Student: A single methionine sits among the isoleucines and acidic residues of this mostly helical site. The target is a ParE-like toxin of a type II ParDE toxin-antitoxin system from Anaeroplasma, and the binder is a nanobody, numbered sequentially along its chain.

Target: MIYSYELTDLVIKDIDDTLNYISNKLCNKKAAIDLMNNIEACINNICAFPLSYSNCNYYLIKDDSIRHAVIKNYILVFKIYDNKIIFLRFKYSKQNKIL

Starting nanobody: QVQLVESGGGLVQAGGSLRLSCAVSGRIPRLYGAGWFRQAPGKEREFVATIRWSGSFTLYADSVKGRFTISRDTAKNMVFLQMNSLKIEDTALYYCAVQVRFRLSDVFEPGGYDYWGQGTQVTVSS

Predicted starting complex, target first:
Amino acid sequence: MIYSYELTDLVIKDIDDTLNYISNKLCNKKAAIDLMNNIEACINNICAFPLSYSNCNYYLIKDDSIRHAVIKNYILVFKIYDNKIIFLRFKYSKQNKIL
Amino acid sequence: QVQLVESGGGLVQAGGSLRLSCAVSGRIPRLYGAGWFRQAPGKEREFVATIRWSGSFTLYADSVKGRFTISRDTAKNMVFLQMNSLKIEDTALYYCAVQVRFRLSDVFEPGGYDYWGQGTQVTVSS
């Protein structure tokens, strides 16, 4: 079963800010392109196998529907609904998970 | 339901500049990005430039890097391509395209874009 998905405005901004930082501040467009590919592959795999990813305490609440995936030094936080995935945040892994 | 109309093409001498515009109209869903592609006679459509709709991340084909600049205006739903230091090799039909689905890895390929304009001709003469 493959889930449909939605991205929040916030996760899109998280992703775009990260790509801009790597490309322009770190002057590494190759790493930005590589990260783009990894994020898209991860989204596709999450939509196919969402329960294969660990529960996430990003919000300091035990909610079996909120999980995360690790992409290099980043985490992609998502929530599982009946028939779709909602992508919530994309953060550097050292960032505090408390909002 | 979404229509793209390019403008700003024409005849220009090598070394000159042109600014292409692309107006997006109709029932416009959320835009995720936009790109420019070009096609010379007898050749396949090739990637020129892409921009995330946030405006913060752009990519260019190596052949135009440093000479072309993609930009967009979210208030007017417009996409632009500033073309400087034009070369005879830049002669092509230029297409604007937009993404209404989230796409990251497909930005270099025509299949990564959901709606296309009819194209505007750019002809660079010696």

Tutor: That methionine is the target's Met36. All structures and binding effects here are predictions, not measurements. Each trial mutates the template, the best nanobody so far.

Student: What do p.Arg52Met and p.Ser56Thr do in CDR2?

Tutor: The modelled interface improves, and both mutations enter the template. Met52 still rests against target Asp16, without arginine's salt bridge. Ser56 simply lay against target Asn20, whereas Thr56 hydrogen-bonds to it and makes a backbone bond with Asp16. Binder Phe57 also gains a bond to Asp16 as Ser54 loses one. Either mutation could be responsible.

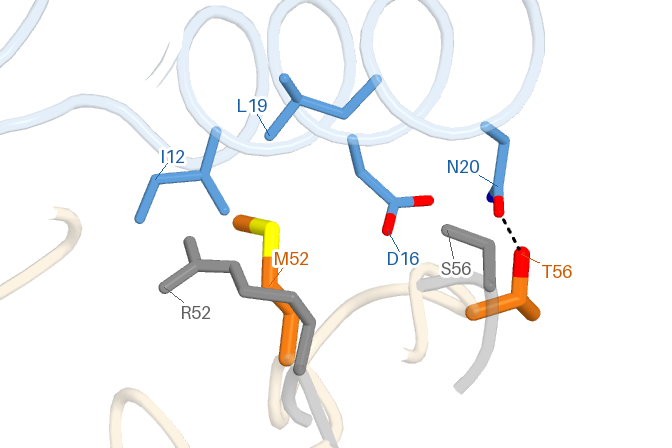
Mutations p.Arg52Met and p.Ser56Thr near target Asp16 and Asn20, with old side chains gray, new ones orange and target residues blue. The close-ups each come from a single predicted structure, whose polar contacts are dashed; some don't hold up in repeat predictions, and the text doesn't count them.

Student: And p.Arg30Tyr in CDR1?

Tutor: The modelled interaction gets much weaker. Arg30 forms a salt bridge with target Asp9 and a hydrogen bond to the Leu7 backbone. Tyrosine only leans on target Ile12, apparently a poor substitute for that charge pairing.

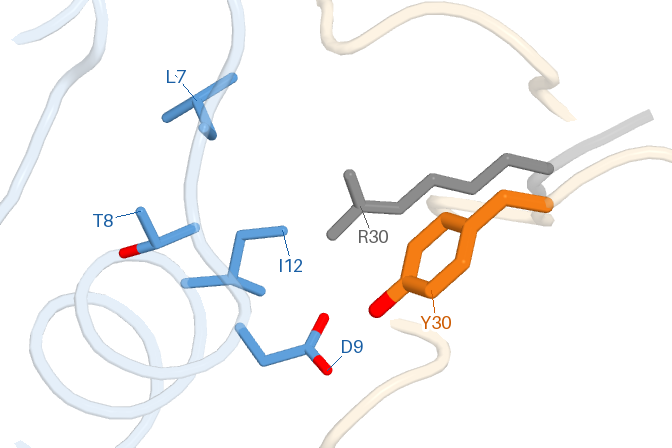
Mutation p.Arg30Tyr with target Leu7, Asp9 and Ile12.

Student: What about p.Ser54Arg in CDR2?

Tutor: The modelled interface is about the same, so serine stays. It grazes target Ile12, and arginine merely brushes Ile12 and Asp9 without forming a salt bridge.

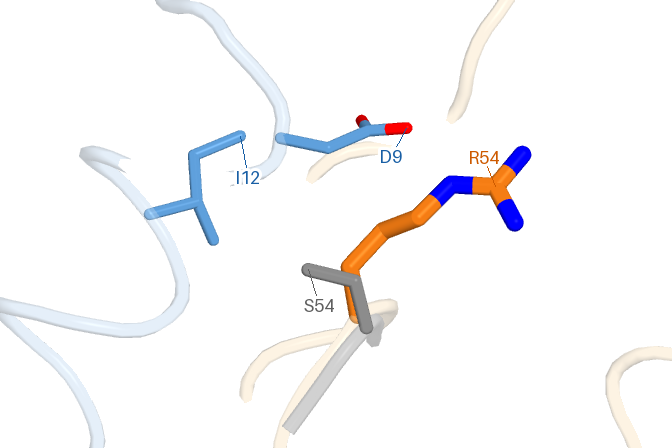
Mutation p.Ser54Arg with target Asp9 and Ile12.

Student: How do p.Arg103Tyr and p.Leu104Asp fare in CDR3?

Tutor: The modelled interface deteriorates. Position 103 hardly meets target Glu40 either way. Asp104 gives up leucine's contacts with target Met36 and Ile39 and its backbone bond to Glu40. An acid near Glu40 may be unwelcome, but the mutations are not separated.

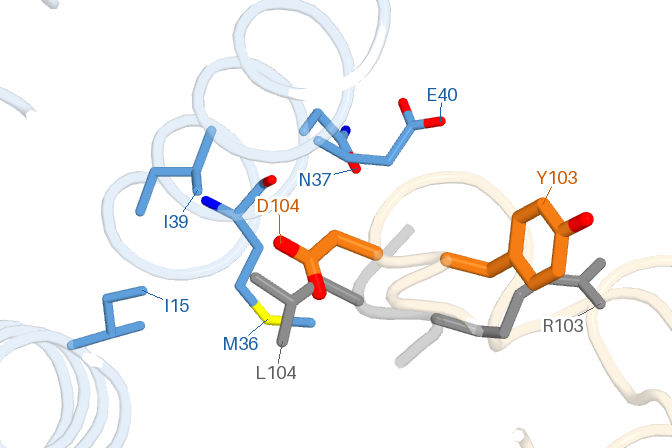
Mutations p.Arg103Tyr and p.Leu104Asp with target Met36, Ile39 and Glu40.

Student: Back in CDR2, what does p.Met52Ile do?

Tutor: It makes the modelled interaction stronger and joins the template. Both side chains sit against target Asp16, so the contacts do not explain the gain. Perhaps the less flexible isoleucine steadies the loop.

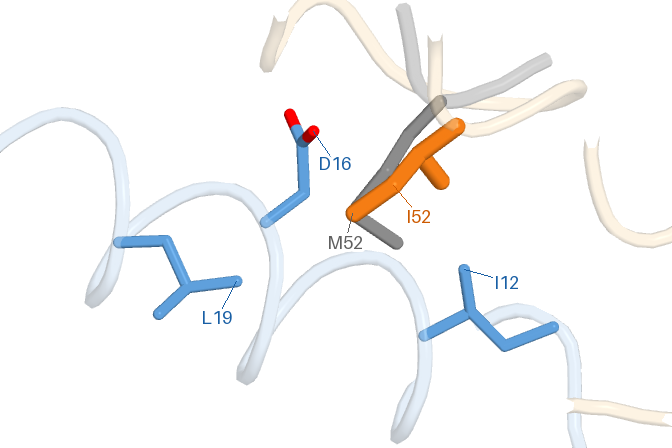
Mutation p.Met52Ile with target Ile12, Asp16 and Leu19.

Student: And p.Ser54Leu with CDR3's p.Ser105Asp?

Tutor: The modelled interface deteriorates sharply, and no reliable pose emerges. In the template, Ser54 is peripheral, while Ser105 touches target Asn37 and hydrogen-bonds to Glu40. Repulsion between Asp105 and Glu40 is plausible, though unproven.

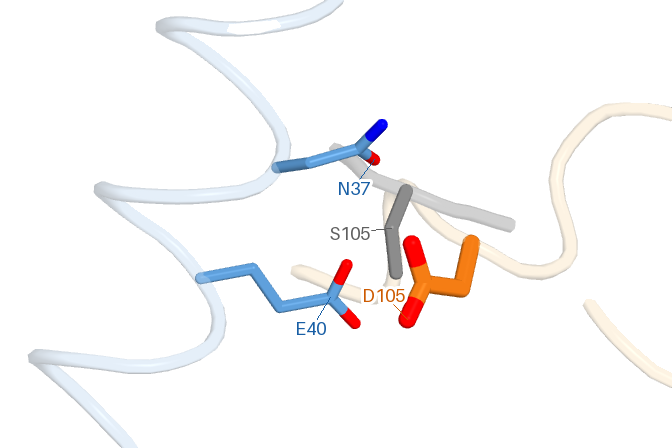
Mutation p.Ser105Asp with target Asn37 and Glu40.

Student: What follows from p.Phe57Leu and p.Arg103Tyr?

Tutor: The modelled interaction gets far weaker, and the binder's placement is again uncertain. The template's Phe57 covers target Leu19, Asn20, Ala32 and Met36, while Arg103 only skims Glu40. Leucine may be too small for that largely nonpolar patch, though Tyr103 could contribute.

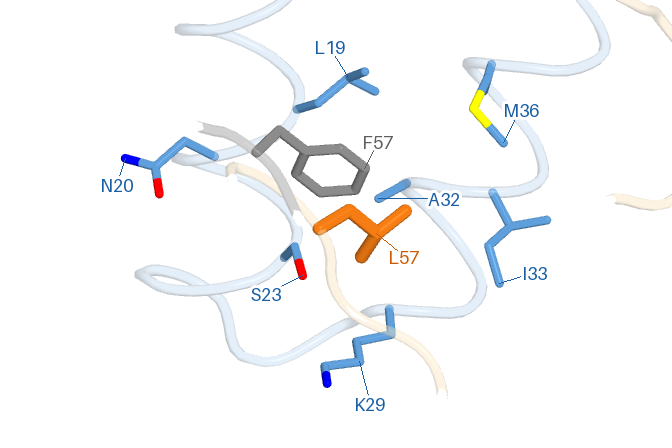
Mutation p.Phe57Leu with target Leu19, Asn20, Ala32 and Met36.

Student: How about the neighbours p.Ser54Val and p.Gly55Lys?

Tutor: Together they make the modelled interface deteriorate badly. Both new residues only graze target Asp16, as Gly55 did. Binder Ile52 loses its contact with Asp16, Thr56 its backbone bond there, and Arg30 its bond to target Leu7. Despite some new nonpolar contacts, the loop may need glycine's flexibility.

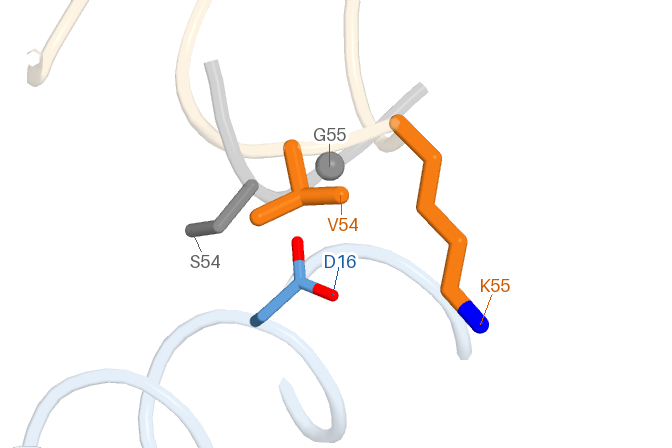
Mutations p.Ser54Val and p.Gly55Lys near target Asp16, with the old binder laid onto the new pose.

Student: What does p.Val107Ala do in CDR3?

Tutor: The modelled interaction gets weaker. Valine rests on target Met36, where alanine makes no lasting contact. Binder Leu59 also leaves target Ile33, and Leu104 leaves Ile39, suggesting that valine supports a wider hydrophobic cluster.

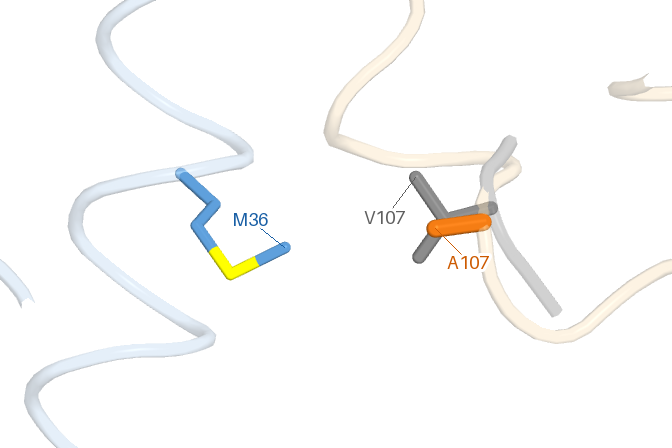
Mutation p.Val107Ala with target Met36.

Student: And p.Ser54Thr with p.Thr56Gly?

Tutor: There is a large deterioration in the modelled interface. Position 54 still just brushes target Ile12, but Gly56 loses threonine's hydrogen bonds to Asp16 and Asn20, the likelier cause. Binder Ser105 also loses its bonds to target Glu40.

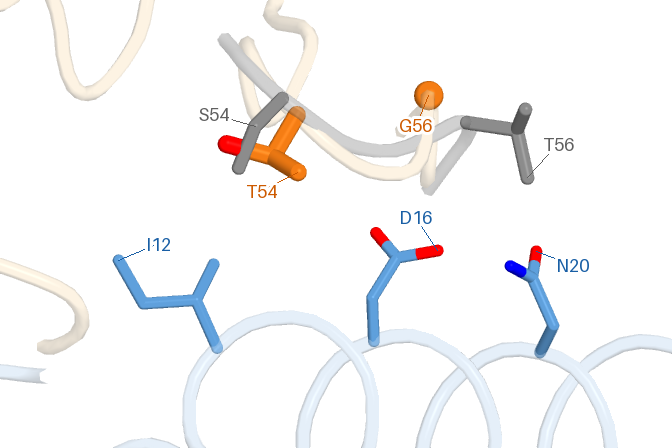
Mutations p.Ser54Thr and p.Thr56Gly with target Ile12, Asp16 and Asn20.

Student: What happens with p.Leu104Gly and p.Asp106Gly in CDR3?

Tutor: The modelled interaction gets stronger, and the template takes both. Gly104 sheds leucine's contacts with target Met36 and Ile39 but keeps the backbone bond to Glu40. Gly106 removes a negative charge near Glu40. Binder Ser105 loses its Glu40 bonds, while Arg30 gains a salt bridge to target Glu6 and Tyr32 bonds to the Leu7 backbone. Less repulsion or a resettled loop could explain the gain, and neither mutation alone can be credited.

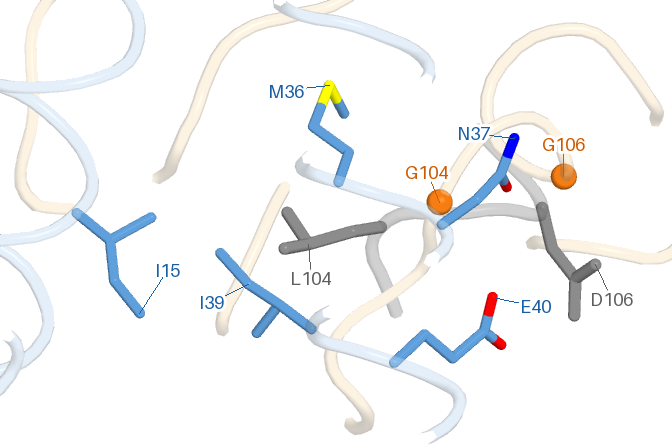
Mutations p.Leu104Gly and p.Asp106Gly with target Met36, Ile39 and Glu40.

Student: What about p.Ser54Thr alone?

Tutor: The modelled interface is essentially unchanged, and serine stays. Both residues skim target Asp9 and Ile12. This points to Gly56 as the problem in the earlier pair, although the template has changed since.

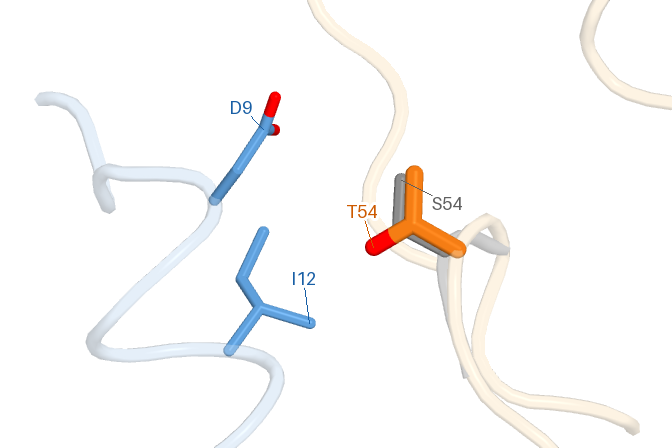
Mutation p.Ser54Thr with target Asp9 and Ile12.

Student: And p.Ser54Ile with CDR3's p.Phe102Leu?

Tutor: The modelled interaction gets much weaker. Position 54 remains marginal, but Phe102 in this template nestles among target Leu7, Ile15, Met36, Ile39, Glu40 and Ile43. Leucine keeps only the backbone bond to Tyr5, and binder Arg30 lets go of target Glu6. Leaving that pocket unfilled is the probable cost.

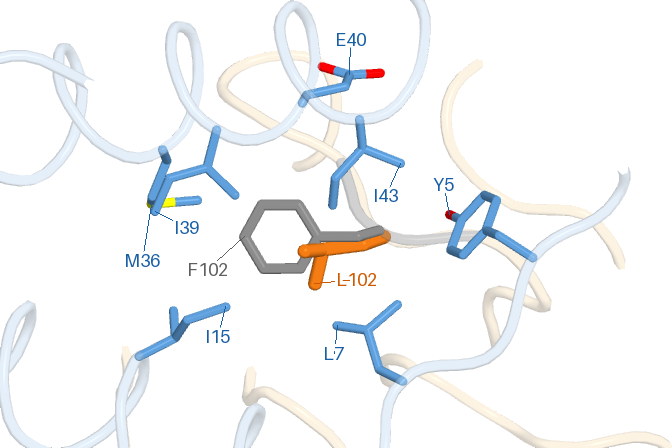
Mutation p.Phe102Leu with target Tyr5, Leu7, Ile15, Met36, Ile39 and Ile43.

Student: How do p.Phe57Asn and p.Ser105Trp fare?

Tutor: The modelled interface deteriorates steeply. Polar Asn57 keeps target Leu19 and Asn20 but loses Ala32, Met36 and the backbone bond to Asp16. Trp105 lies against target Ile33 and Asn37, at the price of serine's side-chain bond to Asn37. Either change could hurt.

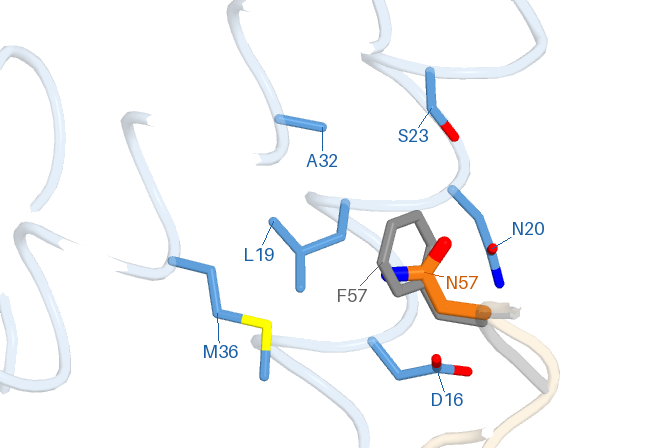
Mutation p.Phe57Asn with target Asp16, Leu19, Asn20, Ala32 and Met36.

Student: What of p.Ser54Tyr and p.Leu59Met in CDR2?

Tutor: The modelled interaction holds about steady, so neither is kept. Tyr54 makes fuller contact with target Ile12, while Met59 retains leucine's contacts with Lys29 and Ile33 but misses Met36. The Arg30 bridge to target Glu6 also goes. Gains and losses may cancel.

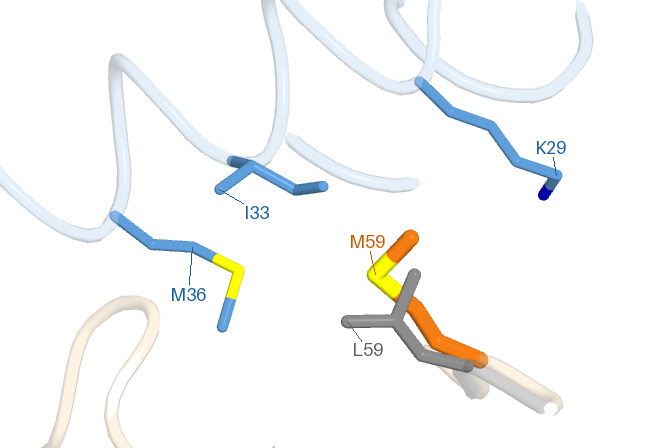
Mutation p.Leu59Met with target Lys29, Ile33 and Met36.

Student: And p.Phe102Ile with p.Phe108Met in CDR3?

Tutor: The modelled interaction gets weaker. Met108 touches target Ile33 as phenylalanine did, but Ile102 reaches only Tyr5 and Ile43, and Arg30's bridge to Glu6 is lost. Like leucine, isoleucine seems too small for the pocket.

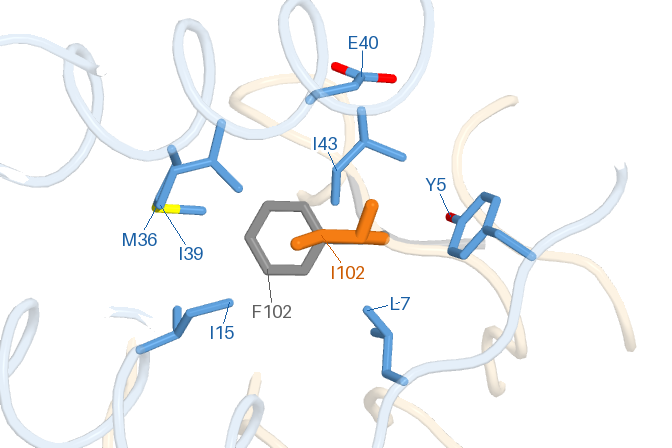
Mutation p.Phe102Ile with target Tyr5, Leu7, Ile15, Met36, Ile39 and Ile43.

Student: What do p.Phe57Pro and p.Arg103Lys do?

Tutor: They leave the modelled interaction far weaker. Of phenylalanine's target contacts, Pro57 keeps only Leu19, and it has no backbone NH to offer Asp16. Lys103 stays positive but loses the salt bridge that Arg103 makes with target Glu40 in this template. Binder Thr56 loses its bond to Asn20 too. Both mutations may contribute.

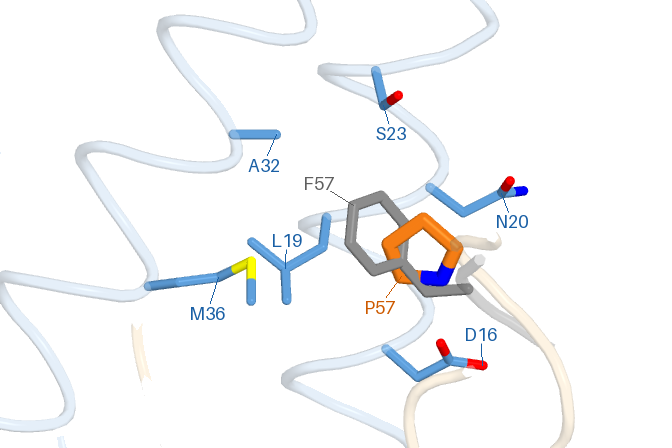
Mutation p.Phe57Pro with target Asp16, Leu19, Asn20, Ala32 and Met36.

Student: Which design is best overall?

Tutor: The one carrying p.Arg52Ile, p.Ser56Thr, p.Leu104Gly and p.Asp106Gly. Its modelled interaction is far stronger than the starting design's, and its interface is predicted with confidence.

Final nanobody: QVQLVESGGGLVQAGGSLRLSCAVSGRIPRLYGAGWFRQAPGKEREFVATIIWSGTFTLYADSVKGRFTISRDTAKNMVFLQMNSLKIEDTALYYCAVQVRFRGSGVFEPGGYDYWGQGTQVTVSS

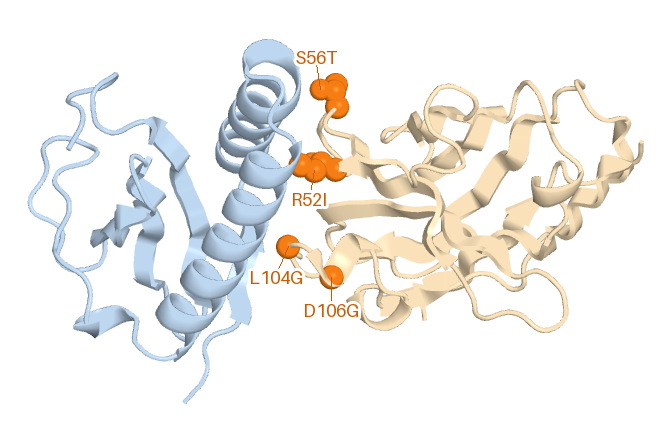
The final complex, with the target pale blue, the binder pale orange and side chains that differ from the start as orange spheres.

Student: So what does this target want from a binder?

Tutor: The predictions favor hydrophobic cover around target Met36, from binder Phe57, Phe102 and Val107. Both rings appear important, although each was only replaced alongside another mutation. Around that core, they favor Arg30 against target Asp9 and Glu6, Ile52 beside Asp16, and Thr56 hydrogen-bonding to Asp16 and Asn20. Near target Glu40, they favor Arg103 and the glycine pair at 104 and 106. Binder position 54 accepts several side chains without benefit.

The changes to avoid, by these predictions, are acidic residues near Glu40, smaller side chains at 57, 102 or 107, loss of the charge at 30, and probably replacement of Gly55 or Thr56.